Interviewer: The target is the bacterial hydrogenase maturation factor HypA: MKAHVMHELSVAQEIIGIVQENLPDGNTHCVKAVKLKIGKLTNILPDSLTFCFEALTKDTALDGAQLDIQHIPITLQCNGCRVVSEIEGFIFACPSCGSADIKTIAGDELQVSEIEISD

The starting binder is a nanobody: EVQLLESGGGEVQPGGSLRLSCAASGFTISNSYMSWYRQAPGKQREWVSVIPPGEPTGYAESVKGRFTISRDNAKNTLYLQMSSLRAEDTAVYYCAKDYLLKIPNHYEYWGQGTLVTVKP

Folding the sequences together gives this model.
């Protein structure tokens, strides 16, 4: 739990760094939103990440900027029956045929997709 | 623009110590995942250590207990304190600005490297 909370804090700090690096000369007060794709396999909790980001940006030029998080479910493809399935939780078996011979095809995303600014 | 400049390499006896420095400009290292890599002659570049923003440091198994990564945020400088050096630590050492979060148009930033030679 402690390491998990510290992970979201580090990720929030990196988001701030990315925003600062991609906008000219401290013009971060124009940032409206930072759009993220975060897969469930990363075990990053959107609410925890948002809390850390808001705490770090309070009373800074980024105060009021929002995280728009697309939380991406875990998607498996079964090598046996070829069915593509979304799963909940961390039990990795094909829901259709029970095979453990599966490939993860979504759910490990961790990316900044867009920085939305206002005029 | 992002720039990384390593220094502090040199020749050292086995069991000796060196401290490598990496001066960073164009970004704030306190908000970055900063890493050290090394490349021995004839081998592929290998990861040595990482210091995340506000997270515990990480080390390759081969250097645990002997190397310490750190940074001075006021000087925007990354360090690698190396002790109990061995012949197999001989390599060019590189600092790098790593990313946990992927971004569009990602560019990897590396220093030019600093040579560490551990003599028998």
């Amino acid at each position: 739990m402690k390491a998990h909370v510290m992970h979201e804090l580090s990720v929030a700090q990196e988001i701030i760094g990315i925003v600062q690096e991609n906008l000219p000369d401290g013009n971060t007060h124009c940032v409206k939103a930072v759009k993220l794709k975060i897969g469930k396999l990363t075990n990053i909790l959107p609410d925890s990440l948002t809390f850390c980001f808001e705490a770090l940006t309070k009373d800074t030029a980024l105060d009021g900027a929002q995280l728009d998080i697309q939380h991406i479910p875990i998607t498996l493809q079964c090598n046996g029956c070829r069915v593509v399935s979304e799963i909940e939780g961390f039990i990795f078996a094909c829901p259709s045929c029970g095979s453990a011979d599966i490939k993860t095809i979504a759910g490990d995303e961790l990316q900044v997709s867009e920085i939305e600014i206002s005029d | 623009e992002v720039q990384l400049l390593e220094s502090g390499g040199g020749e050292v006896q086995p069991g000796g110590s060196l401290r490598l420095s990496c001066a960073a400009s164009g970004f704030t290292i306190s908000n970055s995942y900063m890493s050290w890599y090394r490349q021995a002659p004839g081998k592929q570049r290998e990861w040595v250590s990482v210091i995340p923003p506000g997270e515990p440091t990480g080390y390759a198994e081969s250097v645990k207990g002997r190397f310490t990564i750190s940074r001075d945020n006021a000087k925007n400088t990354l360090y690698l304190q190396m002790s109990s050096l061995r012949a197999e630590d001989t390599a060019v050492y590189y600092c790098a600005k790593d990313y946990l979060l992927k971004i569009p148009n990602h560019y990897e930033y590396w220093g030019q490297g600093t040579l560490v030679t551990v003599k028998p």

Where do they meet?

Designer: Mainly along a target helix, from Ser10 to Glu21, and a strand, Leu110 to Val112. The binder's CDR1 and CDR2 loops touch the helix, while CDR3 reaches both. Numbering is sequential along each chain, with no antibody scheme. All structures and binding effects here are computed rather than measured.

Interviewer: How does the binder substitution Glu55Arg rank against the parent, meaning the best design so far?

Designer: Glu55, in CDR2, only grazes target Met6, His7 and Ser10. The variant is predicted to rank far below the parent, with no reliable bound pose. Such light contacts don't explain the loss, though the reversed charge may matter.

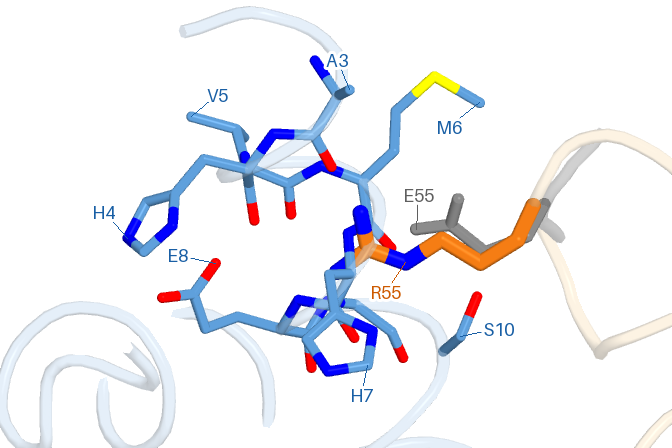
Glu55Arg overlaid on the parent's pose near target Met6, His7 and Ser10, with the old side chain gray, the new one orange and target residues blue. Only one of the repeated predictions is pictured each time, with dashes for its possible hydrogen bonds; the description keeps to bonds found in a majority of the models.

Interviewer: Do Pro52Ser and Gly58Val together hurt or help?

Designer: In CDR2, Pro52 brushes target Ser10, and Gly58 has no lasting contact. The pair is predicted to help, and this becomes the parent. Ser52 lightly touches target Val5 and Ser10, while Val58 rests against His4. Added packing and a freer backbone at 52 could both contribute.

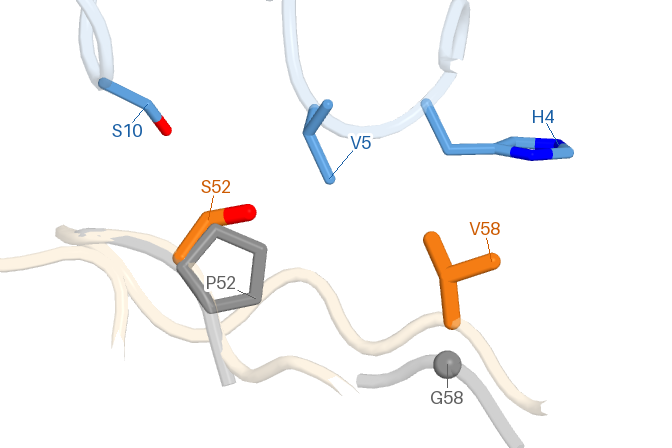
Pro52Ser and Gly58Val with target His4, Val5 and Ser10.

Interviewer: Does Leu101His strengthen the hold?

Designer: Leu101, in CDR3, nestles among target Val11, Glu14, Ile15, Ile18, Leu110, Gln111 and Val112, and its backbone hydrogen-bonds to Glu14. Predicted binding gets far weaker, and no convincing pose emerges. A polar ring probably suits this largely hydrophobic groove poorly.

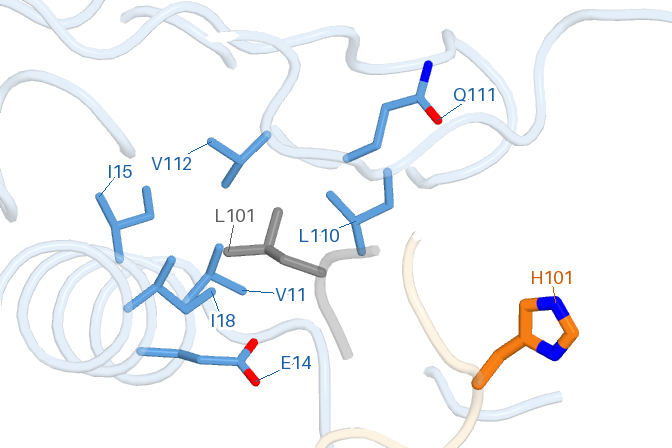
Leu101His overlaid on the parent's pose among target Val11, Ile15, Ile18 and Val112.

Interviewer: With Tyr33Asn, would the binder hold more firmly?

Designer: Tyr33, in CDR1, lies against target Val5 and Glu14 and hydrogen-bonds to the Val5 backbone. The modelled hold is far less firm, with no dependable pose. Asparagine is likely too short to replace either the ring's packing or the hydroxyl's bond.

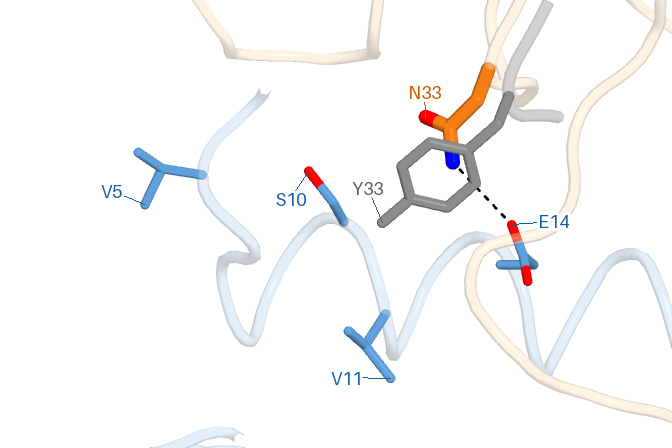
Tyr33Asn with target Val5, Ser10, Val11 and Glu14.

Interviewer: Give me a call on Leu100His with Leu101Val: keep, cut or indifferent?

Designer: Leu100 contacts target Met6 and Leu110, Leu101 fills the groove, and both backbones bond to target Glu14. Cut; predicted binding worsens greatly, and the pose is uncertain. Histidine adds polarity and valine has less reach, so either could be responsible.

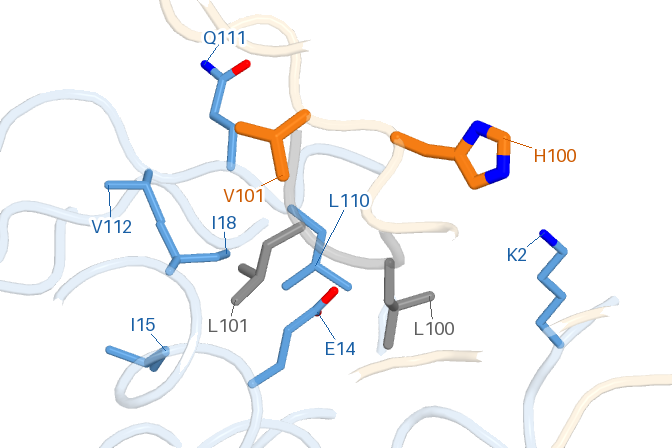
Leu100His and Leu101Val overlaid on the parent's pose near target Glu14, Ile18 and Leu110.

Interviewer: Where does Pro53His with Lys102Met rank?

Designer: Pro53, in CDR2, sits against target Ser10 and Gln13, its backbone bonding to Ser10. Lys102, in CDR3, makes backbone-to-backbone hydrogen bonds with target Leu110 and Val112 and leans on Gln111. The prediction puts the variant far below the parent, without a settled pose. Histidine may crowd the helix, or losing lysine may matter; the effects aren't separated.

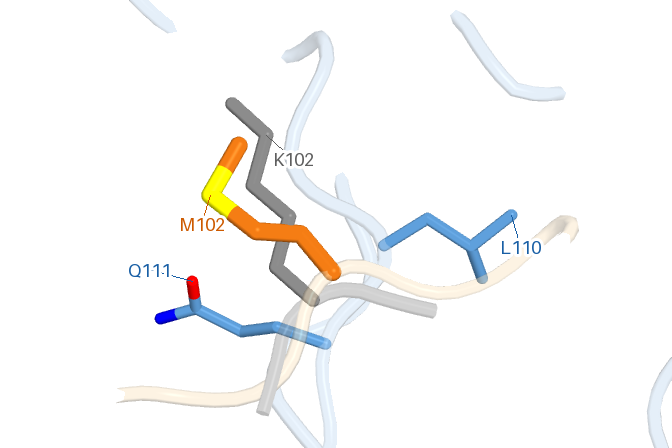
Lys102Met with target Leu110 and Gln111.

Interviewer: Does Lys102Ala alone hurt or help?

Designer: It trims that same lysine beside target Gln111. It is predicted to hurt badly, leaving no trustworthy pose. Alanine can still make backbone bonds, so I infer that the side chain matters, perhaps through packing, charge or its effect on loop shape.

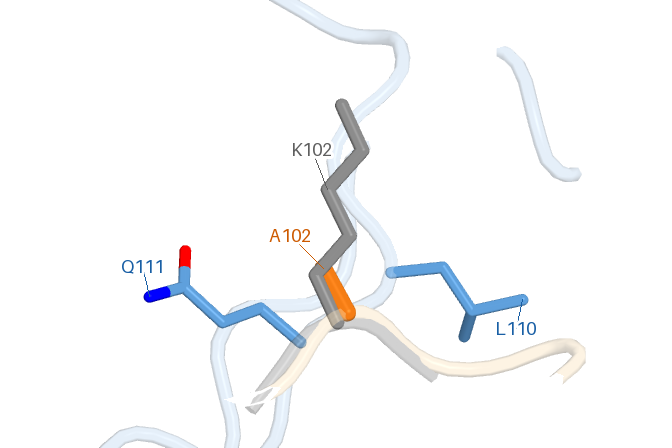
Lys102Ala with target Leu110 and Gln111.

Interviewer: Does Leu101Thr strengthen binding?

Designer: Leu101 spans the groove between the target's helix and strand. Computed binding is far weaker, with no clear placement. Threonine is shorter and more polar, and together with the histidine and valine variants it suggests that the groove needs leucine's shape and hydrophobicity.

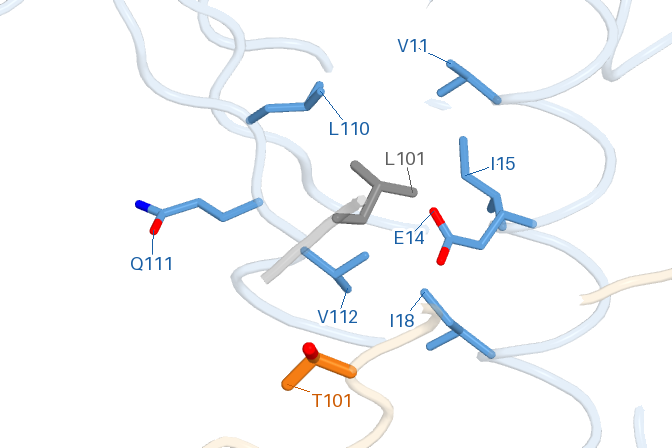
Leu101Thr overlaid on the parent's pose among target Ile15, Ile18, Leu110 and Val112.

Interviewer: Would Asp98Asn give a firmer hold?

Designer: Asp98, in CDR3, makes only glancing contact with target Glu14. The expected hold is far less firm, and no reliable pose appears. The contacts don't explain this; the charge might help organize CDR3 itself.

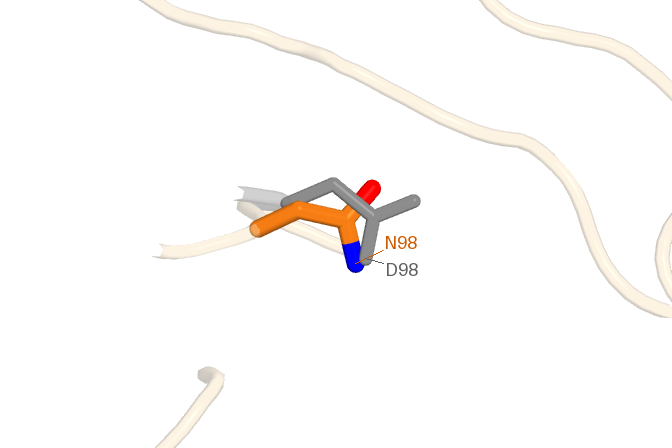
Asp98Asn overlaid on the parent's pose, with no target residue close enough to draw.

Interviewer: Keep, cut or indifferent on Leu100Trp?

Designer: Leu100 lies against target Met6 and Leu110, its backbone bonded to Glu14. Cut; predicted binding falls sharply, with no convincing pose. Tryptophan is hydrophobic too, so its bulk is the likelier problem.

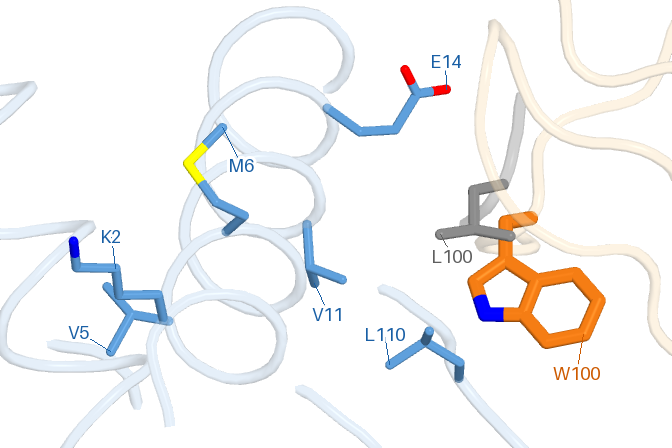
Leu100Trp with target Met6, Glu14 and Leu110.

Interviewer: How does Pro56Asp rank?

Designer: Pro56, in CDR2, skims target His4 and Ser10. The variant is predicted to rank above the parent and replaces it. Asp56 hydrogen-bonds to target His7, while binder Ser52 now packs against Val5 and bonds to Ser10. The backbone bond to target Ser10 passes from binder Pro53 to Gly54, which loses its bond to target Gln13. A carboxylate is a good partner for histidine, and removing proline may also let the loop settle.

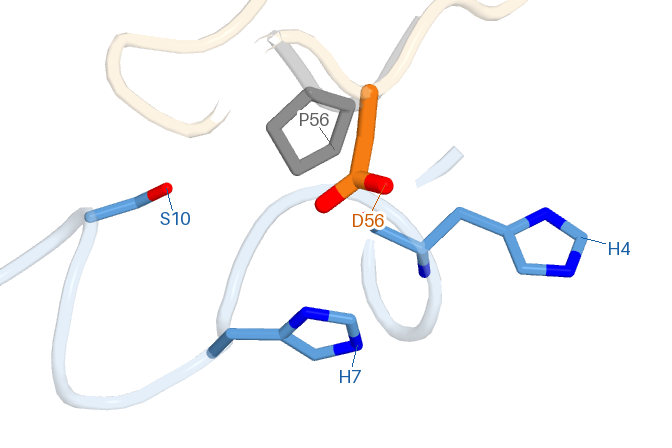
Pro56Asp with target His4, His7 and Ser10.

Interviewer: Does the reversion Ser52Pro hurt or help?

Designer: Ser52 has that packing with target Val5 and that bond to Ser10. The substitution is predicted to hurt. Pro52 only grazes both, and the backbone bond to Ser10 returns from binder Gly54 to Pro53. This isolates a benefit of serine in this parent, probably from its hydroxyl or its backbone freedom.

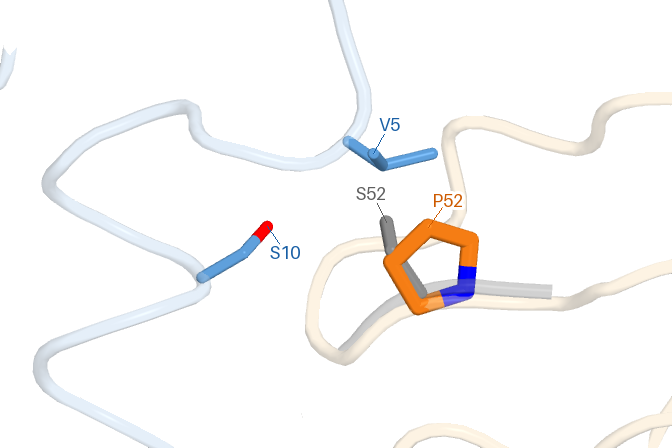
Ser52Pro with target Val5 and Ser10.

Interviewer: Do Asp56Leu and Ile103Arg strengthen the hold?

Designer: Asp56 bonds to target His7, and Ile103, in CDR3, rests on target Ile18 and Val112. Modelled binding gets far weaker, and the pose is unresolved. Leucine cannot make the side-chain bond, and arginine brings charge to a hydrophobic patch; either could account for it.

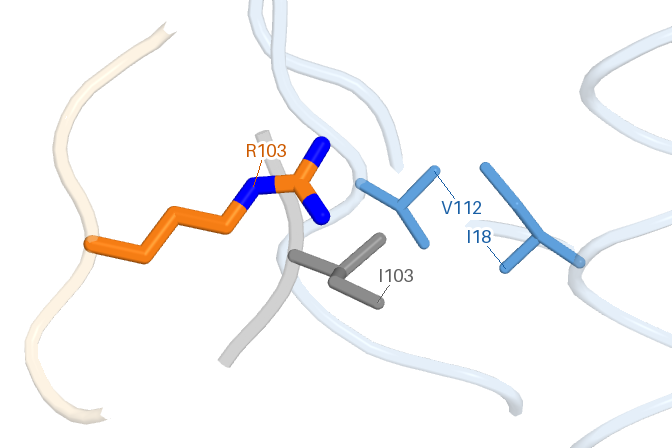
Ile103Arg overlaid on the parent's pose beside target Ile18 and Val112.

Interviewer: With Ser30Thr and Ser52Asn, would it hold more firmly?

Designer: Ser30, in CDR1, brushes target Gln13, while Ser52 engages Val5 and Ser10. Less firmly, the prediction says. Thr30 still just brushes Gln13, and Asn52 only skims Ser10. Binder Tyr33 loses its bond and packing with target Val5, and binder Asp56 loses its bond to His7. I suspect the larger asparagine displaces its neighbors, though it isn't tested alone.

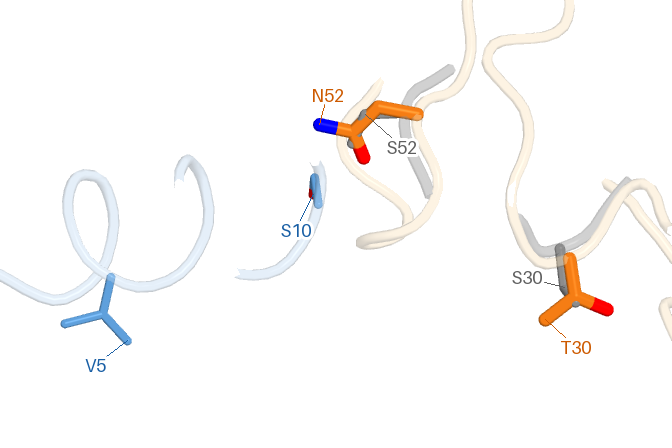
Ser30Thr and Ser52Asn with target Val5 and Ser10.

Interviewer: What's your call on Val58Ile?

Designer: Val58 leans on target His4. Indifferent; predicted binding is about flat, so valine stays. Ile58 reaches target Lys2 and Val5 as well as His4, but extra contact near a possibly mobile chain end may be worth little.

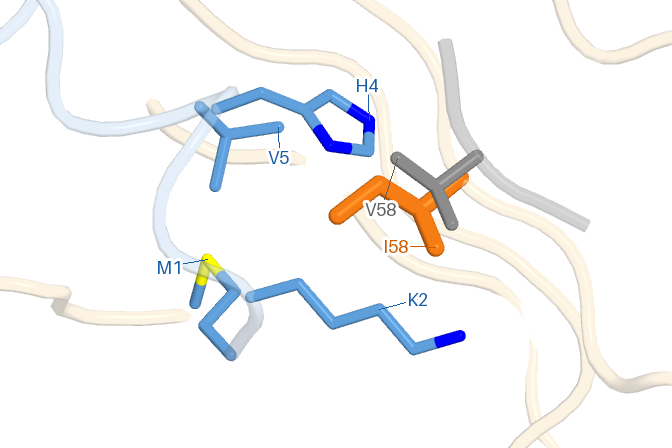
Val58Ile with target Met1, Lys2, His4 and Val5.

Interviewer: Where does Ile29Phe rank?

Designer: Ile29, in CDR1, has no consistent target contact. The variant is predicted to rank above the parent and is carried forward. Phe29 has no consistent contact either, but binder Asn31 gains a hydrogen bond to target Gln13, and binder Asp56 gains packing with Val5, while Ser52 loses its bond to target Ser10. The effect looks indirect, perhaps because the ring supports CDR1 from within.

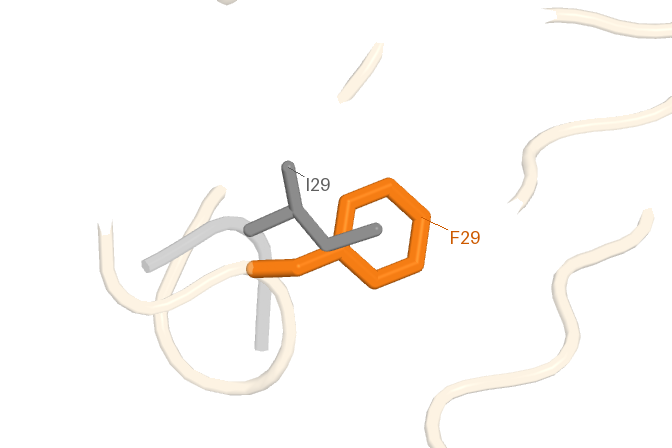
Ile29Phe, with no target residue close enough to draw.

Interviewer: Do Leu100Gln and Ile103Leu hurt or help?

Designer: Leu100 touches target Met6 and Leu110 and bonds through its backbone to Glu14; Ile103 covers target Ile18 and Val112. The pair is predicted to hurt greatly, with no dependable pose. Polarity at 100 or altered branching at 103 could spoil the fit, and neither is isolated.

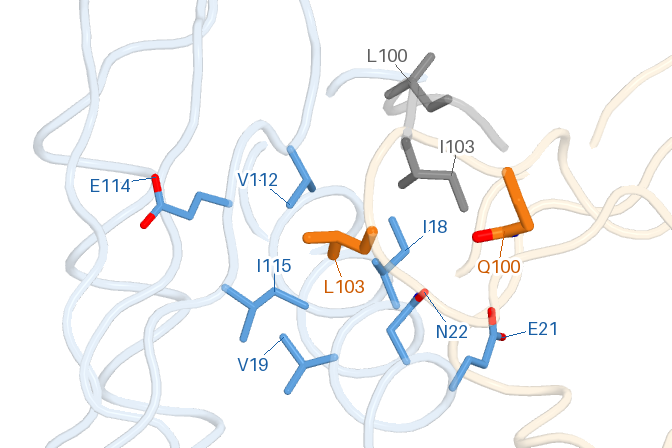
Leu100Gln and Ile103Leu overlaid on the parent's pose near target Ile18, Glu21 and Val112.

Interviewer: Which design is best overall?

Designer: The one carrying Ile29Phe, Pro52Ser, Pro56Asp and Gly58Val: EVQLLESGGGEVQPGGSLRLSCAASGFTFSNSYMSWYRQAPGKQREWVSVISPGEDTVYAESVKGRFTISRDNAKNTLYLQMSSLRAEDTAVYYCAKDYLLKIPNHYEYWGQGTLVTVKP

It is predicted to bind far better than the start, though confidence in its modelled interface is moderate.

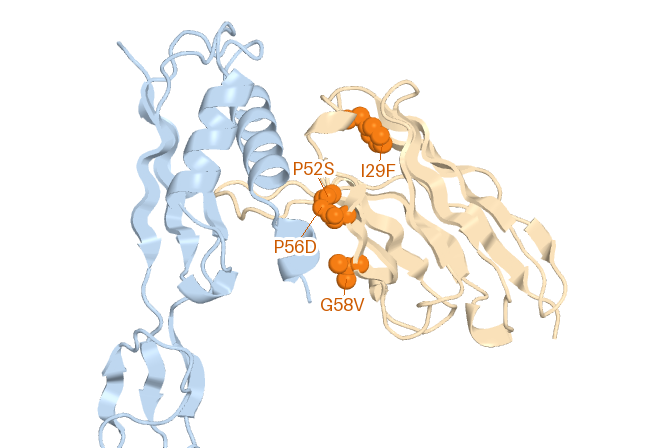
The final complex, with the target pale blue, the binder pale orange and side chains that differ from the start as orange spheres.

Interviewer: So what does this target want from a binder?

Designer: The predictions favor a CDR3 with closely fitting aliphatic side chains: Leu101 in the groove between helix and strand, Leu100 against target Met6 and Leu110, and Ile103 over target Ile18 and Val112. Its backbone bonds to target Glu14 and, at Lys102, to the strand. Binder Lys97 forms a salt bridge and Tyr99 a hydrogen bond with target Glu21, though neither is varied.

In CDR2 they favor a small serine at 52, an aspartate at 56 to bond with target His7, and valine or isoleucine at 58 against His4. In CDR1 they favor Tyr33 reaching the target's Val5 backbone, and Phe29, apparently as internal support.

They argue against polar or shorter residues at 101, great bulk at 100, shortening Tyr33 or Lys102, and proline at 52 or 56. They also favor keeping binder Glu55 and Asp98, since even a residue that hardly meets the target can be costly to replace.